Q: The target is a glutaredoxin from a flowering plant.

Target sequence: MAMNKAKELVSTNPVVVFSKTSCPFCVKVKQLLNQLGAKYTTVELDTEKDGGEIQSALHEWTGQRTVPNVFIGGNHIGGCDKTTGMHQEGKLVPLLADAGAVASASASA

Starting nanobody sequence: EVQLVESGGGLVQAGGSLRLFCAASGFTFSTAMMAWLRQAPGKRREWVALIDSKGRTLYAKSVKDRFTISRDNAKNTVSLQMNSLKPEDTAIYFCAKFSRIDGLPVLSWGQGTQVTVSS

Co-folded model of the target and the binder:
Amino acid sequence: MAMNKAKELVSTNPVVVFSKTSCPFCVKVKQLLNQLGAKYTTVELDTEKDGGEIQSALHEWTGQRTVPNVFIGGNHIGGCDKTTGMHQEGKLVPLLADAGAVASASASA
Amino acid sequence: EVQLVESGGGLVQAGGSLRLFCAASGFTFSTAMMAWLRQAPGKRREWVALIDSKGRTLYAKSVKDRFTISRDNAKNTVSLQMNSLKPEDTAIYFCAKFSRIDGLPVLSWGQGTQVTVSS
Repeated sequence: MAMNKAKELVSTNPVVVFSKTSCPFCVKVKQLLNQLGAKYTTVELDTEKDGGEIQSALHEWTGQRTVPNVFIGGNHIGGCDKTTGMHQEGKLVPLLADAGAVASASASA
Repeated sequence: EVQLVESGGGLVQAGGSLRLFCAASGFTFSTAMMAWLRQAPGKRREWVALIDSKGRTLYAKSVKDRFTISRDNAKNTVSLQMNSLKPEDTAIYFCAKFSRIDGLPVLSWGQGTQVTVSS
């Protein structure tokens, strides 16, 4: 069902952005993730058959009704303000790296 | 208790080099993700470099190919070699340990060490 679908997406992908194609704040979050070189999975709720059911399930699960609704490493992060705030505090890139969402390189000898 | 003590900062001419050190204690160092962040006057703190427990590294674009993060698990230290320094690298540099508490990201960092790059 929609709740199980949302939880499976979140648990099996390093970053999930529940989004709507018409949402400017969703674009802002995606642009930030792109600038950081992050891998992320997008679910566009306004184009999904069960998008409304998924959004209702996310609200029940996390308390957040709005998009963007961002998960990193299986954890609910929040929307655009929370995600950009973590970046401004220097926490976002380490969190993305810990989740396996950004490519790491071995240290050179 | 987690303690992170940064050292090696100072005044250096543009184009010069510095090596920063971080002495860590109070946690299992060999399994921790460690980072360097910096804060310039009037600006937000930003990440600079990170190194995971397996020695894999990631650098901010602004410092890539000039800075090298390394770790010594035998000495519980993290180092940041800074080459080709520019005035815009002037900042307080913080060594940090990344952790999660109840799924939320937490960085523990020390008091920092000042790096000043003059032209």

A: All the structures and outcomes that follow are computed predictions about the binding interface, not measurements.

Q: The first nanobody mutant combines R56K in CDR2 with P105L in CDR3. R56 only grazes target S104, A105 and S106, while P105 rests against target M86, K91 and L95. Is it worth pursuing for binding?

A: No, it is predicted to bind worse, so the starting design remains the baseline, the best design so far. The mutant has no reliable placement on the target. Leucine may fit poorly where the compact proline ring sits, but either substitution could be responsible.

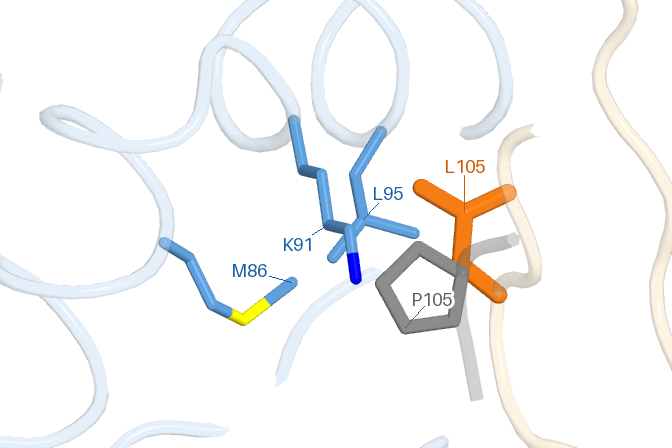
P105L beside target M86, K91 and L95, with the old side chain gray, the new one orange and target residues blue. Here and below, any dashes link polar atoms that lie close in one sampled model; the text follows the consensus of the predictions, so the two can differ.

Q: In CDR3, R100 forms a salt bridge with target D98, and G103 brushes target N75. With R100L and G103A, does the nanobody still hold on as well?

A: Yes, about as well in the prediction, and the baseline stays. L100 makes only faint contact with target L95 and D98, while the new methyl group of A103 packs against target N75. Either the salt bridge contributes little or the added packing offsets its loss.

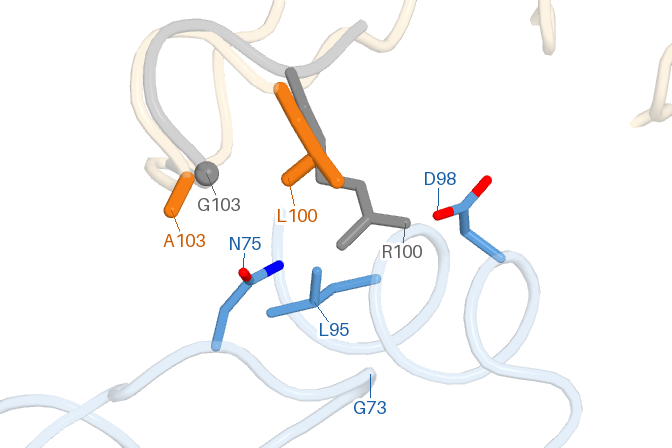
R100L and G103A with target G73, N75, L95 and D98.

Q: F98 in CDR3 lies against the target helix at P94, L95 and D98. Does F98Y, together with G103R at the glycine near target N75, favour or disfavour binding?

A: It disfavours predicted binding, and the new contacts are uncertain. The tyrosine hydroxyl may be awkward to bury, or arginine may crowd a loop that had room for alanine.

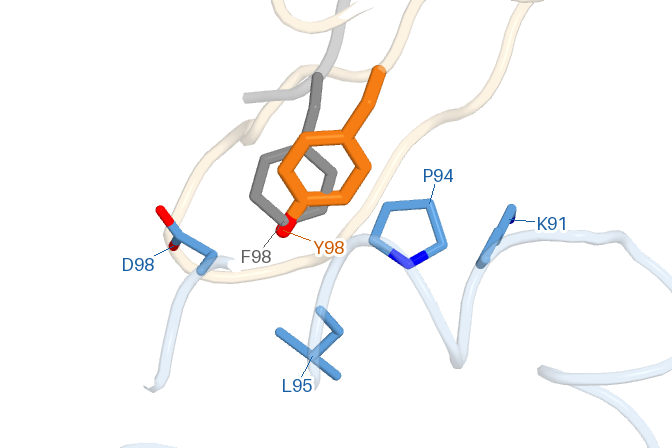
F98Y with target K91, P94, L95 and D98.

Q: T57 in CDR2 makes a backbone hydrogen bond with target A105 and touches target A107, while L107 in CDR3 leans on target K91. Do T57Y and L107W compromise recognition?

A: Yes, modelled recognition suffers, and no dependable arrangement emerges. Both substitutions add large rings, so crowding at either site is plausible.

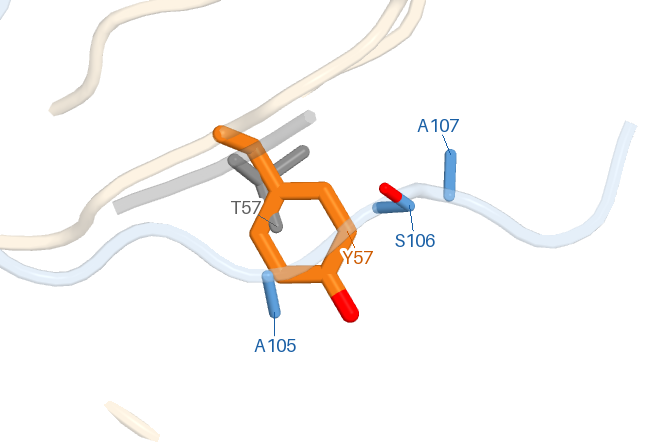
T57Y with target A105, S106 and A107.

Q: Would T57G with P105I help or hurt the interaction? They replace the threonine bonded to target A105 and the proline on target M86, K91 and L95.

A: Hurt, according to the prediction, which leaves the binding geometry unresolved. Glycine can still make backbone hydrogen bonds but may loosen CDR2, and isoleucine removes proline's restraint on CDR3.

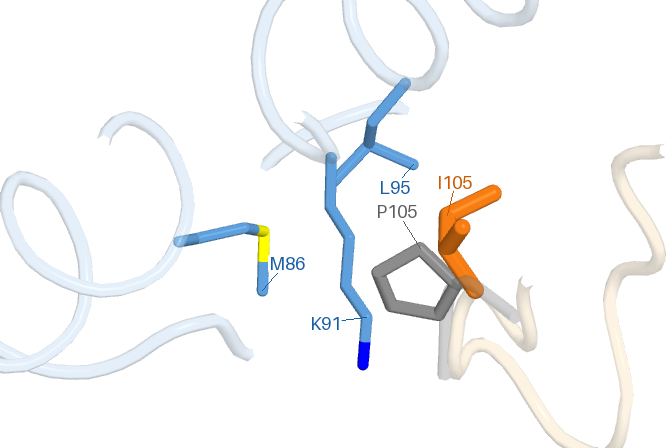
P105I with target M86, K91 and L95.

Q: T28 in CDR1 has no consistent target contact, and L58 in CDR2 sits against target V102. Is T28D with L58F worth pursuing?

A: Not for binding, which is computed to be about unchanged, so neither is kept. F58 reaches target A97, V102, A103 and S104, and the nanobody's Y59 now meets target A105. There seems to be room for a ring here, but broader contact brings no clear gain.

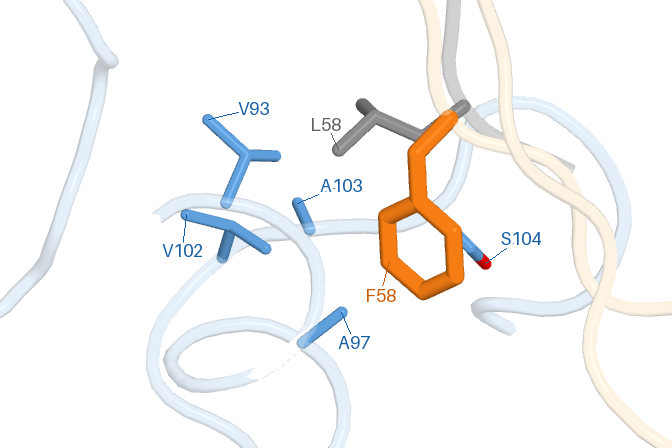
L58F with target V93, A97, V102, A103 and S104.

Q: G55 in CDR2 shares a backbone hydrogen bond with target A107, and P105 covers target M86, K91 and L95. Does a mutant with G55W and P105D hold on as well as the baseline?

A: No, it is expected to hold on far less well, and its position on the target is uncertain. Aspartate would bring a charge against largely nonpolar surface, which the nearby lysine may not compensate for. Tryptophan could also distort the turn at the glycine.

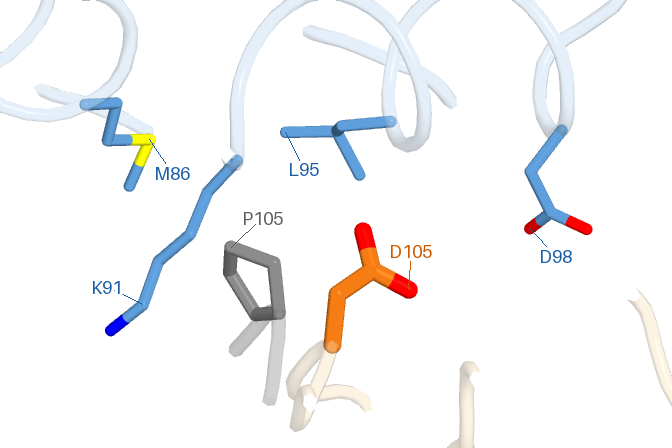
P105D overlaid on the baseline pose, with target M86, K91, L95 and D98.

Q: M33 in CDR1 contacts target A97 and D98, and R56 skims target S104 to S106. Comment on whether M33K with R56Y favours binding.

A: The pair strongly disfavours modelled binding. Lysine might look like a partner for target D98, but there is no trustworthy structure to support that pairing. Burying a charge in place of methionine may be costly, though the tyrosine could contribute too.

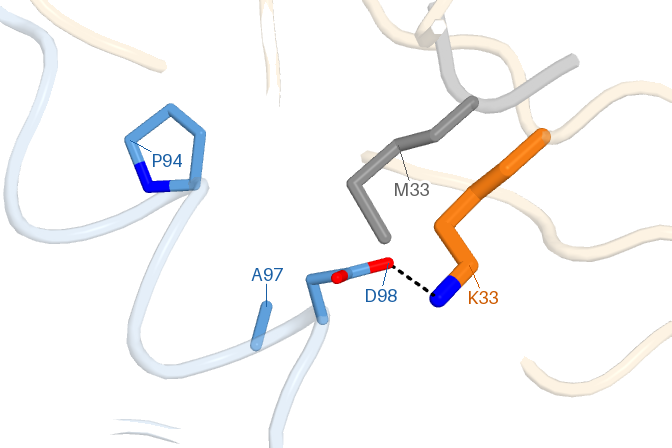
M33K with target P94, A97 and D98.

Q: Y59 in CDR2 makes no lasting target contact, and R100 has its salt bridge to target D98. Does Y59H with R100L compromise recognition?

A: No, predicted recognition improves, and both substitutions enter the baseline. H59 has no steady contact either, and L100 only grazes target L95 and D98, so the contacts don't explain the gain. R100L was neutral alongside G103A, which hints at a role for histidine, but neither substitution appears alone.

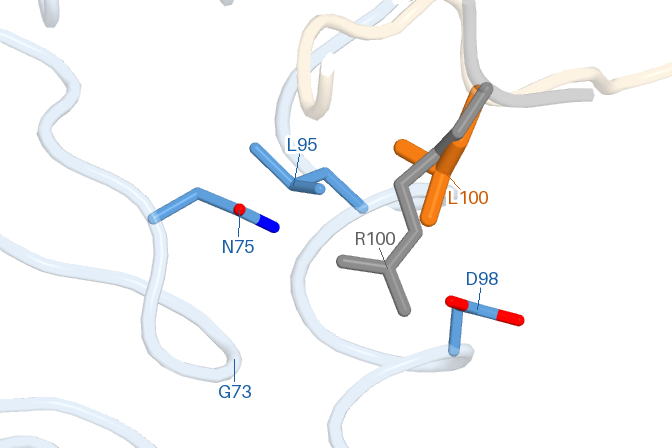
R100L with target G73, N75, L95 and D98.

Q: Would F98W alone help or hurt? The phenylalanine still lies on target P94, L95 and D98.

A: Hurt, by a large predicted margin, with no reliable binding mode. This time the loss belongs to a single substitution. Tryptophan is also aromatic, so its larger size or different shape is the likely problem against this helix.

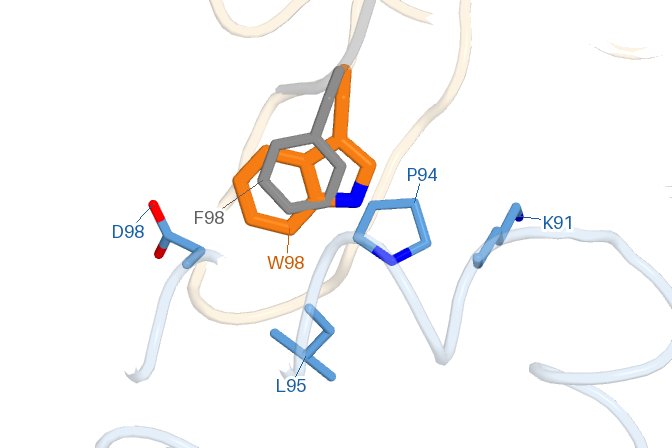
F98W with target K91, P94, L95 and D98.

Q: L58Y changes the leucine on target V102, and P105Y changes the proline by target M86 and K91. Is that mutant worth pursuing?

A: No, its computed binding is far worse, and its contacts can't be assigned. Position 58 accepted phenylalanine earlier, so suspicion falls more on the loss of proline, although the extra hydroxyl of Y58 could matter.

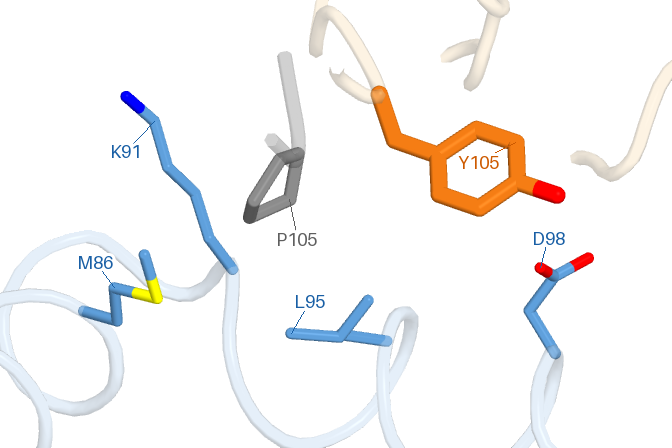
P105Y superimposed on the baseline pose, with target M86, K91, L95 and D98.

Q: In this baseline, T57 hydrogen bonds to the backbone of target A105 through both its backbone and its side chain, and F98 covers target P94, L95 and D98. Is the hold as good with T57S and F98N?

A: No, the predicted hold is far weaker, and no clear pose emerges. Serine keeps a hydroxyl, whereas asparagine swaps a broad nonpolar ring for a small polar amide, making F98N the likelier cause.

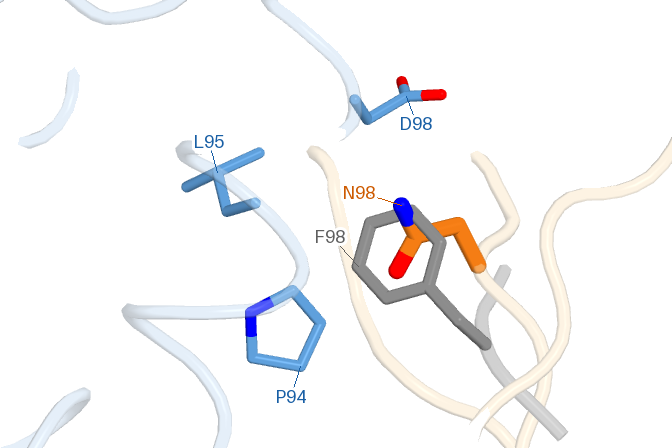
F98N with target P94, L95 and D98.

Q: F98V and P105I alter the ring on target P94, L95 and D98 and the proline by target M86 and K91. Do they favour or disfavour binding?

A: They heavily disfavour it in the prediction, and the nanobody can't be placed with confidence. Both new side chains are hydrophobic, which suggests that shape or backbone geometry also matters at one or both sites.

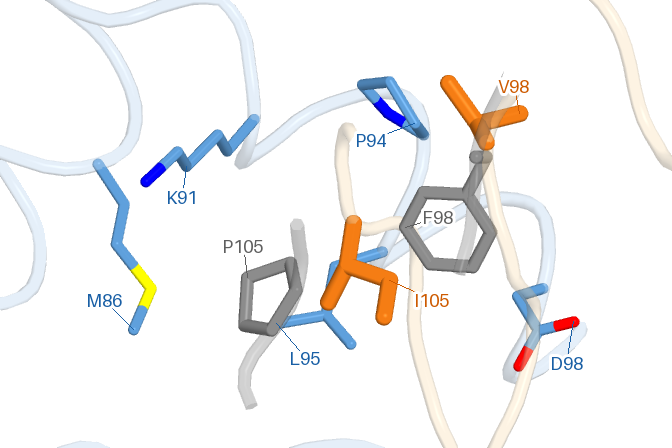
P105I and F98V laid over the baseline pose, with target M86, K91, P94, L95 and D98.

Q: The nanobody's L107 rests on target K91. Does L107F compromise recognition?

A: No, modelled recognition improves, and L107F joins the baseline. F107 packs against target P94, plausibly because an aromatic face suits a proline ring. In the framework, W47 also gains contact with target P94, and R44 hydrogen bonds to the backbone of target Q88. Meanwhile the nanobody's M33, L50 and L58 lose their packing on target P94, V93 and V102, respectively, so the benefit may involve a wider adjustment.

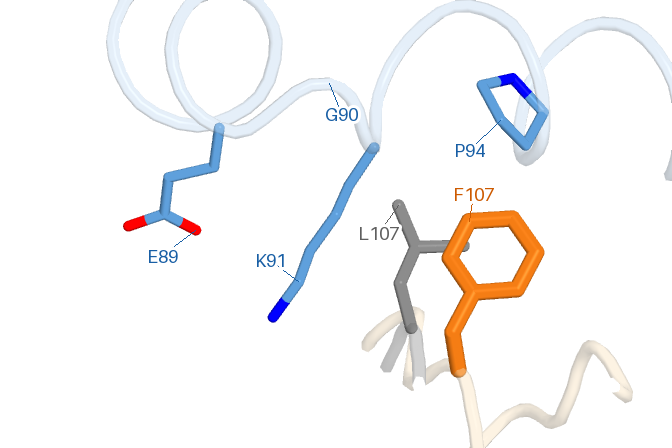
L107F with target E89, G90, K91 and P94.

Q: Neither T31 in CDR1 nor K54 in CDR2 consistently touches the target. Would T31A with K54R help or hurt?

A: Neither, really. Expected binding is about the same, and the baseline stays. The new side chains make no steady contact either, which probably explains the indifference.

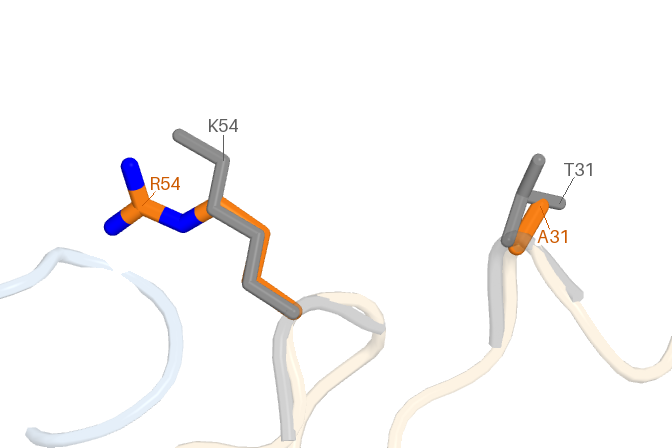
T31A and K54R, with no target residue close enough to be drawn.

Q: In CDR2, D52 has no stable target contact, and L58 now only brushes target V93, A97, V102 and A103. Is D52T with L58I worth pursuing?

A: Yes, it is predicted to bind better, and both are carried forward. T52 lightly touches target A97, and I58 packs against target A97, V102 and S106. The pose also shifts. G55 and T57 lose their backbone bonds to target A107 and A105, and T57 stops packing on target A107. The nanobody's W47 picks up that alanine, and M33 regains target P94. Removing a charge and adding beta-branched side chains may let the target's tail settle more favourably, but the credit can't be divided.

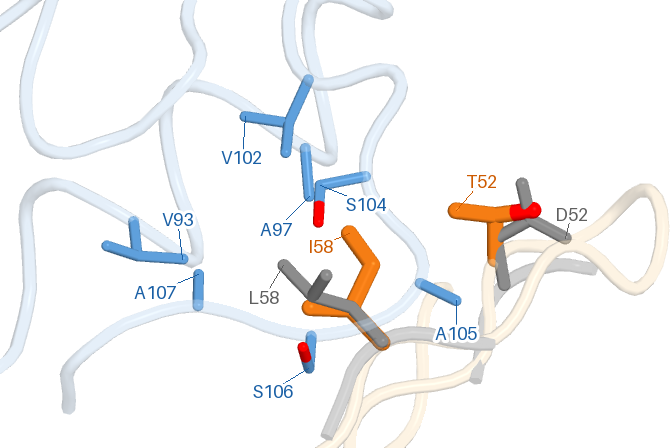
L58I and D52T with target V93, A97, V102 and S104 to A107.

Q: F98 still meets target P94, L95 and D98, and P105 sits on target M86 and K91. Does the nanobody hold on as well with F98D and P105A?

A: No, its computed hold is far poorer, with no convincing bound arrangement. Aspartate gives up the ring's packing and may repel target D98, while alanine may leave CDR3 more flexible.

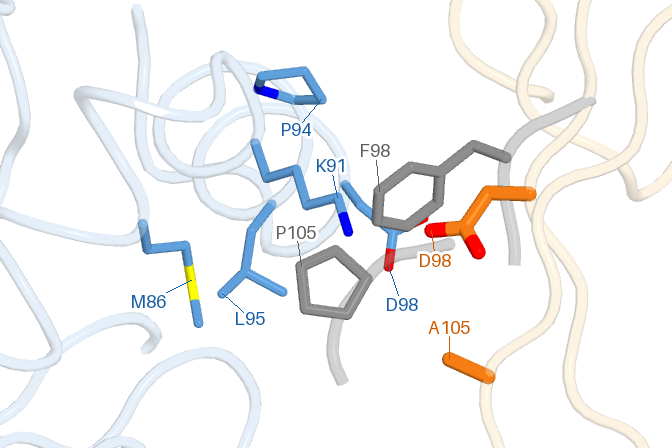
P105A and F98D overlaid on the baseline pose, with target M86, K91, P94, L95 and D98.

Q: T52 just reaches target A97, and F98 lies on target P94, L95 and D98. Comment on whether T52N with F98W favours or disfavours binding.

A: It disfavours predicted binding. N52 has no steady contact. W98 keeps the same packing partners and adds a hydrogen bond to target D98, and the nanobody's L100 now packs on target L95. These additions don't explain the decline. Since F98W alone also hurt on an earlier baseline, the larger ring may bring strain, though T52N could share the blame.

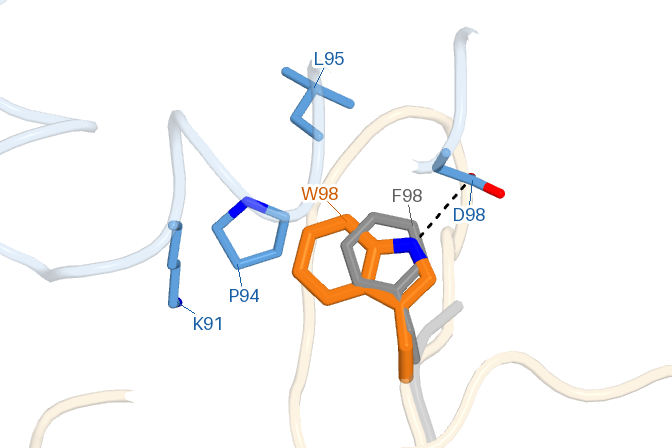
F98W with target K91, P94, L95 and D98.

Q: H59 now makes backbone hydrogen bonds with target A105 and A107, and P105 rests on target M86 and K91. Do H59L and P105Q compromise recognition?

A: Yes, modelled recognition is severely compromised, and the new contacts are too uncertain to describe. Leucine could in principle keep those backbone bonds, so flexible, polar glutamine in place of proline is a plausible cause, though not an isolated one.

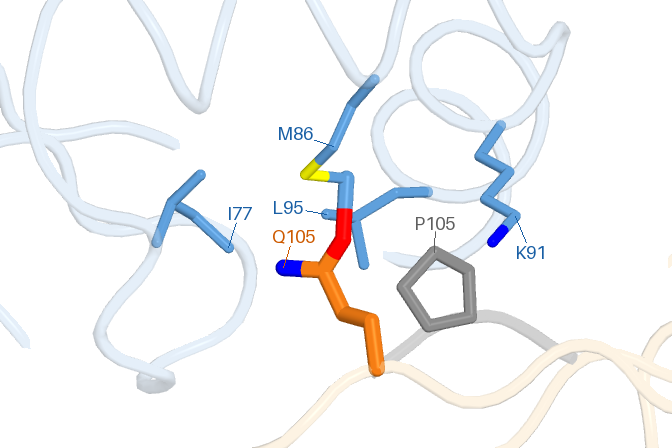
P105Q with target I77, M86, K91 and L95.

Q: Which design comes out best overall?

A: The one carrying D52T, L58I, Y59H, R100L and L107F. It is predicted to bind far better than the start, and its interface is modelled with confidence.

Its sequence: EVQLVESGGGLVQAGGSLRLFCAASGFTFSTAMMAWLRQAPGKRREWVALITSKGRTIHAKSVKDRFTISRDNAKNTVSLQMNSLKPEDTAIYFCAKFSLIDGLPVFSWGQGTQVTVSS

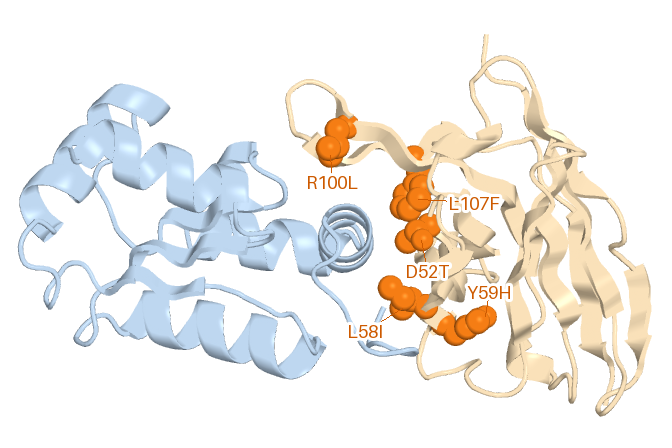
The whole final complex, with the target pale blue, the nanobody pale orange and the side chains that differ from the start as orange spheres.

Q: What does this target want from a binder?

A: The predictions favour closely fitted nonpolar packing on the target's helical surface, centred on its P94. The nanobody's M33, W47, L50, F98 and F107 all meet that proline. W47 and L50 also cover target V93, M33 reaches target A97 and D98, and P105 lies on target M86 and K91. Single substitutions give the clearest evidence: phenylalanine is preferred to leucine at nanobody position 107 and to tryptophan at 98.

The target's tail, rich in alanine and serine, is held by backbone pairing and packing. H59 bonds to the backbone of target A105 and A107, and framework K61 to that of target A107. Hydrophobic I58 spans target A97, V102 and S106, while framework K64 meets target S106 and W47 meets target A107 and A109. On the nanobody, T52 with I58 and H59 with L100 are favoured as pairs, and a salt bridge from position 100 appears dispensable.

Above all, the predictions favour keeping the nanobody's F98 and P105. Every mutant that replaces either fares worse, whether the newcomer is bulky, small, polar or aliphatic, although the proline is never changed alone. More tentatively, they argue against a charge at nanobody position 33 and large rings at 55 or 57.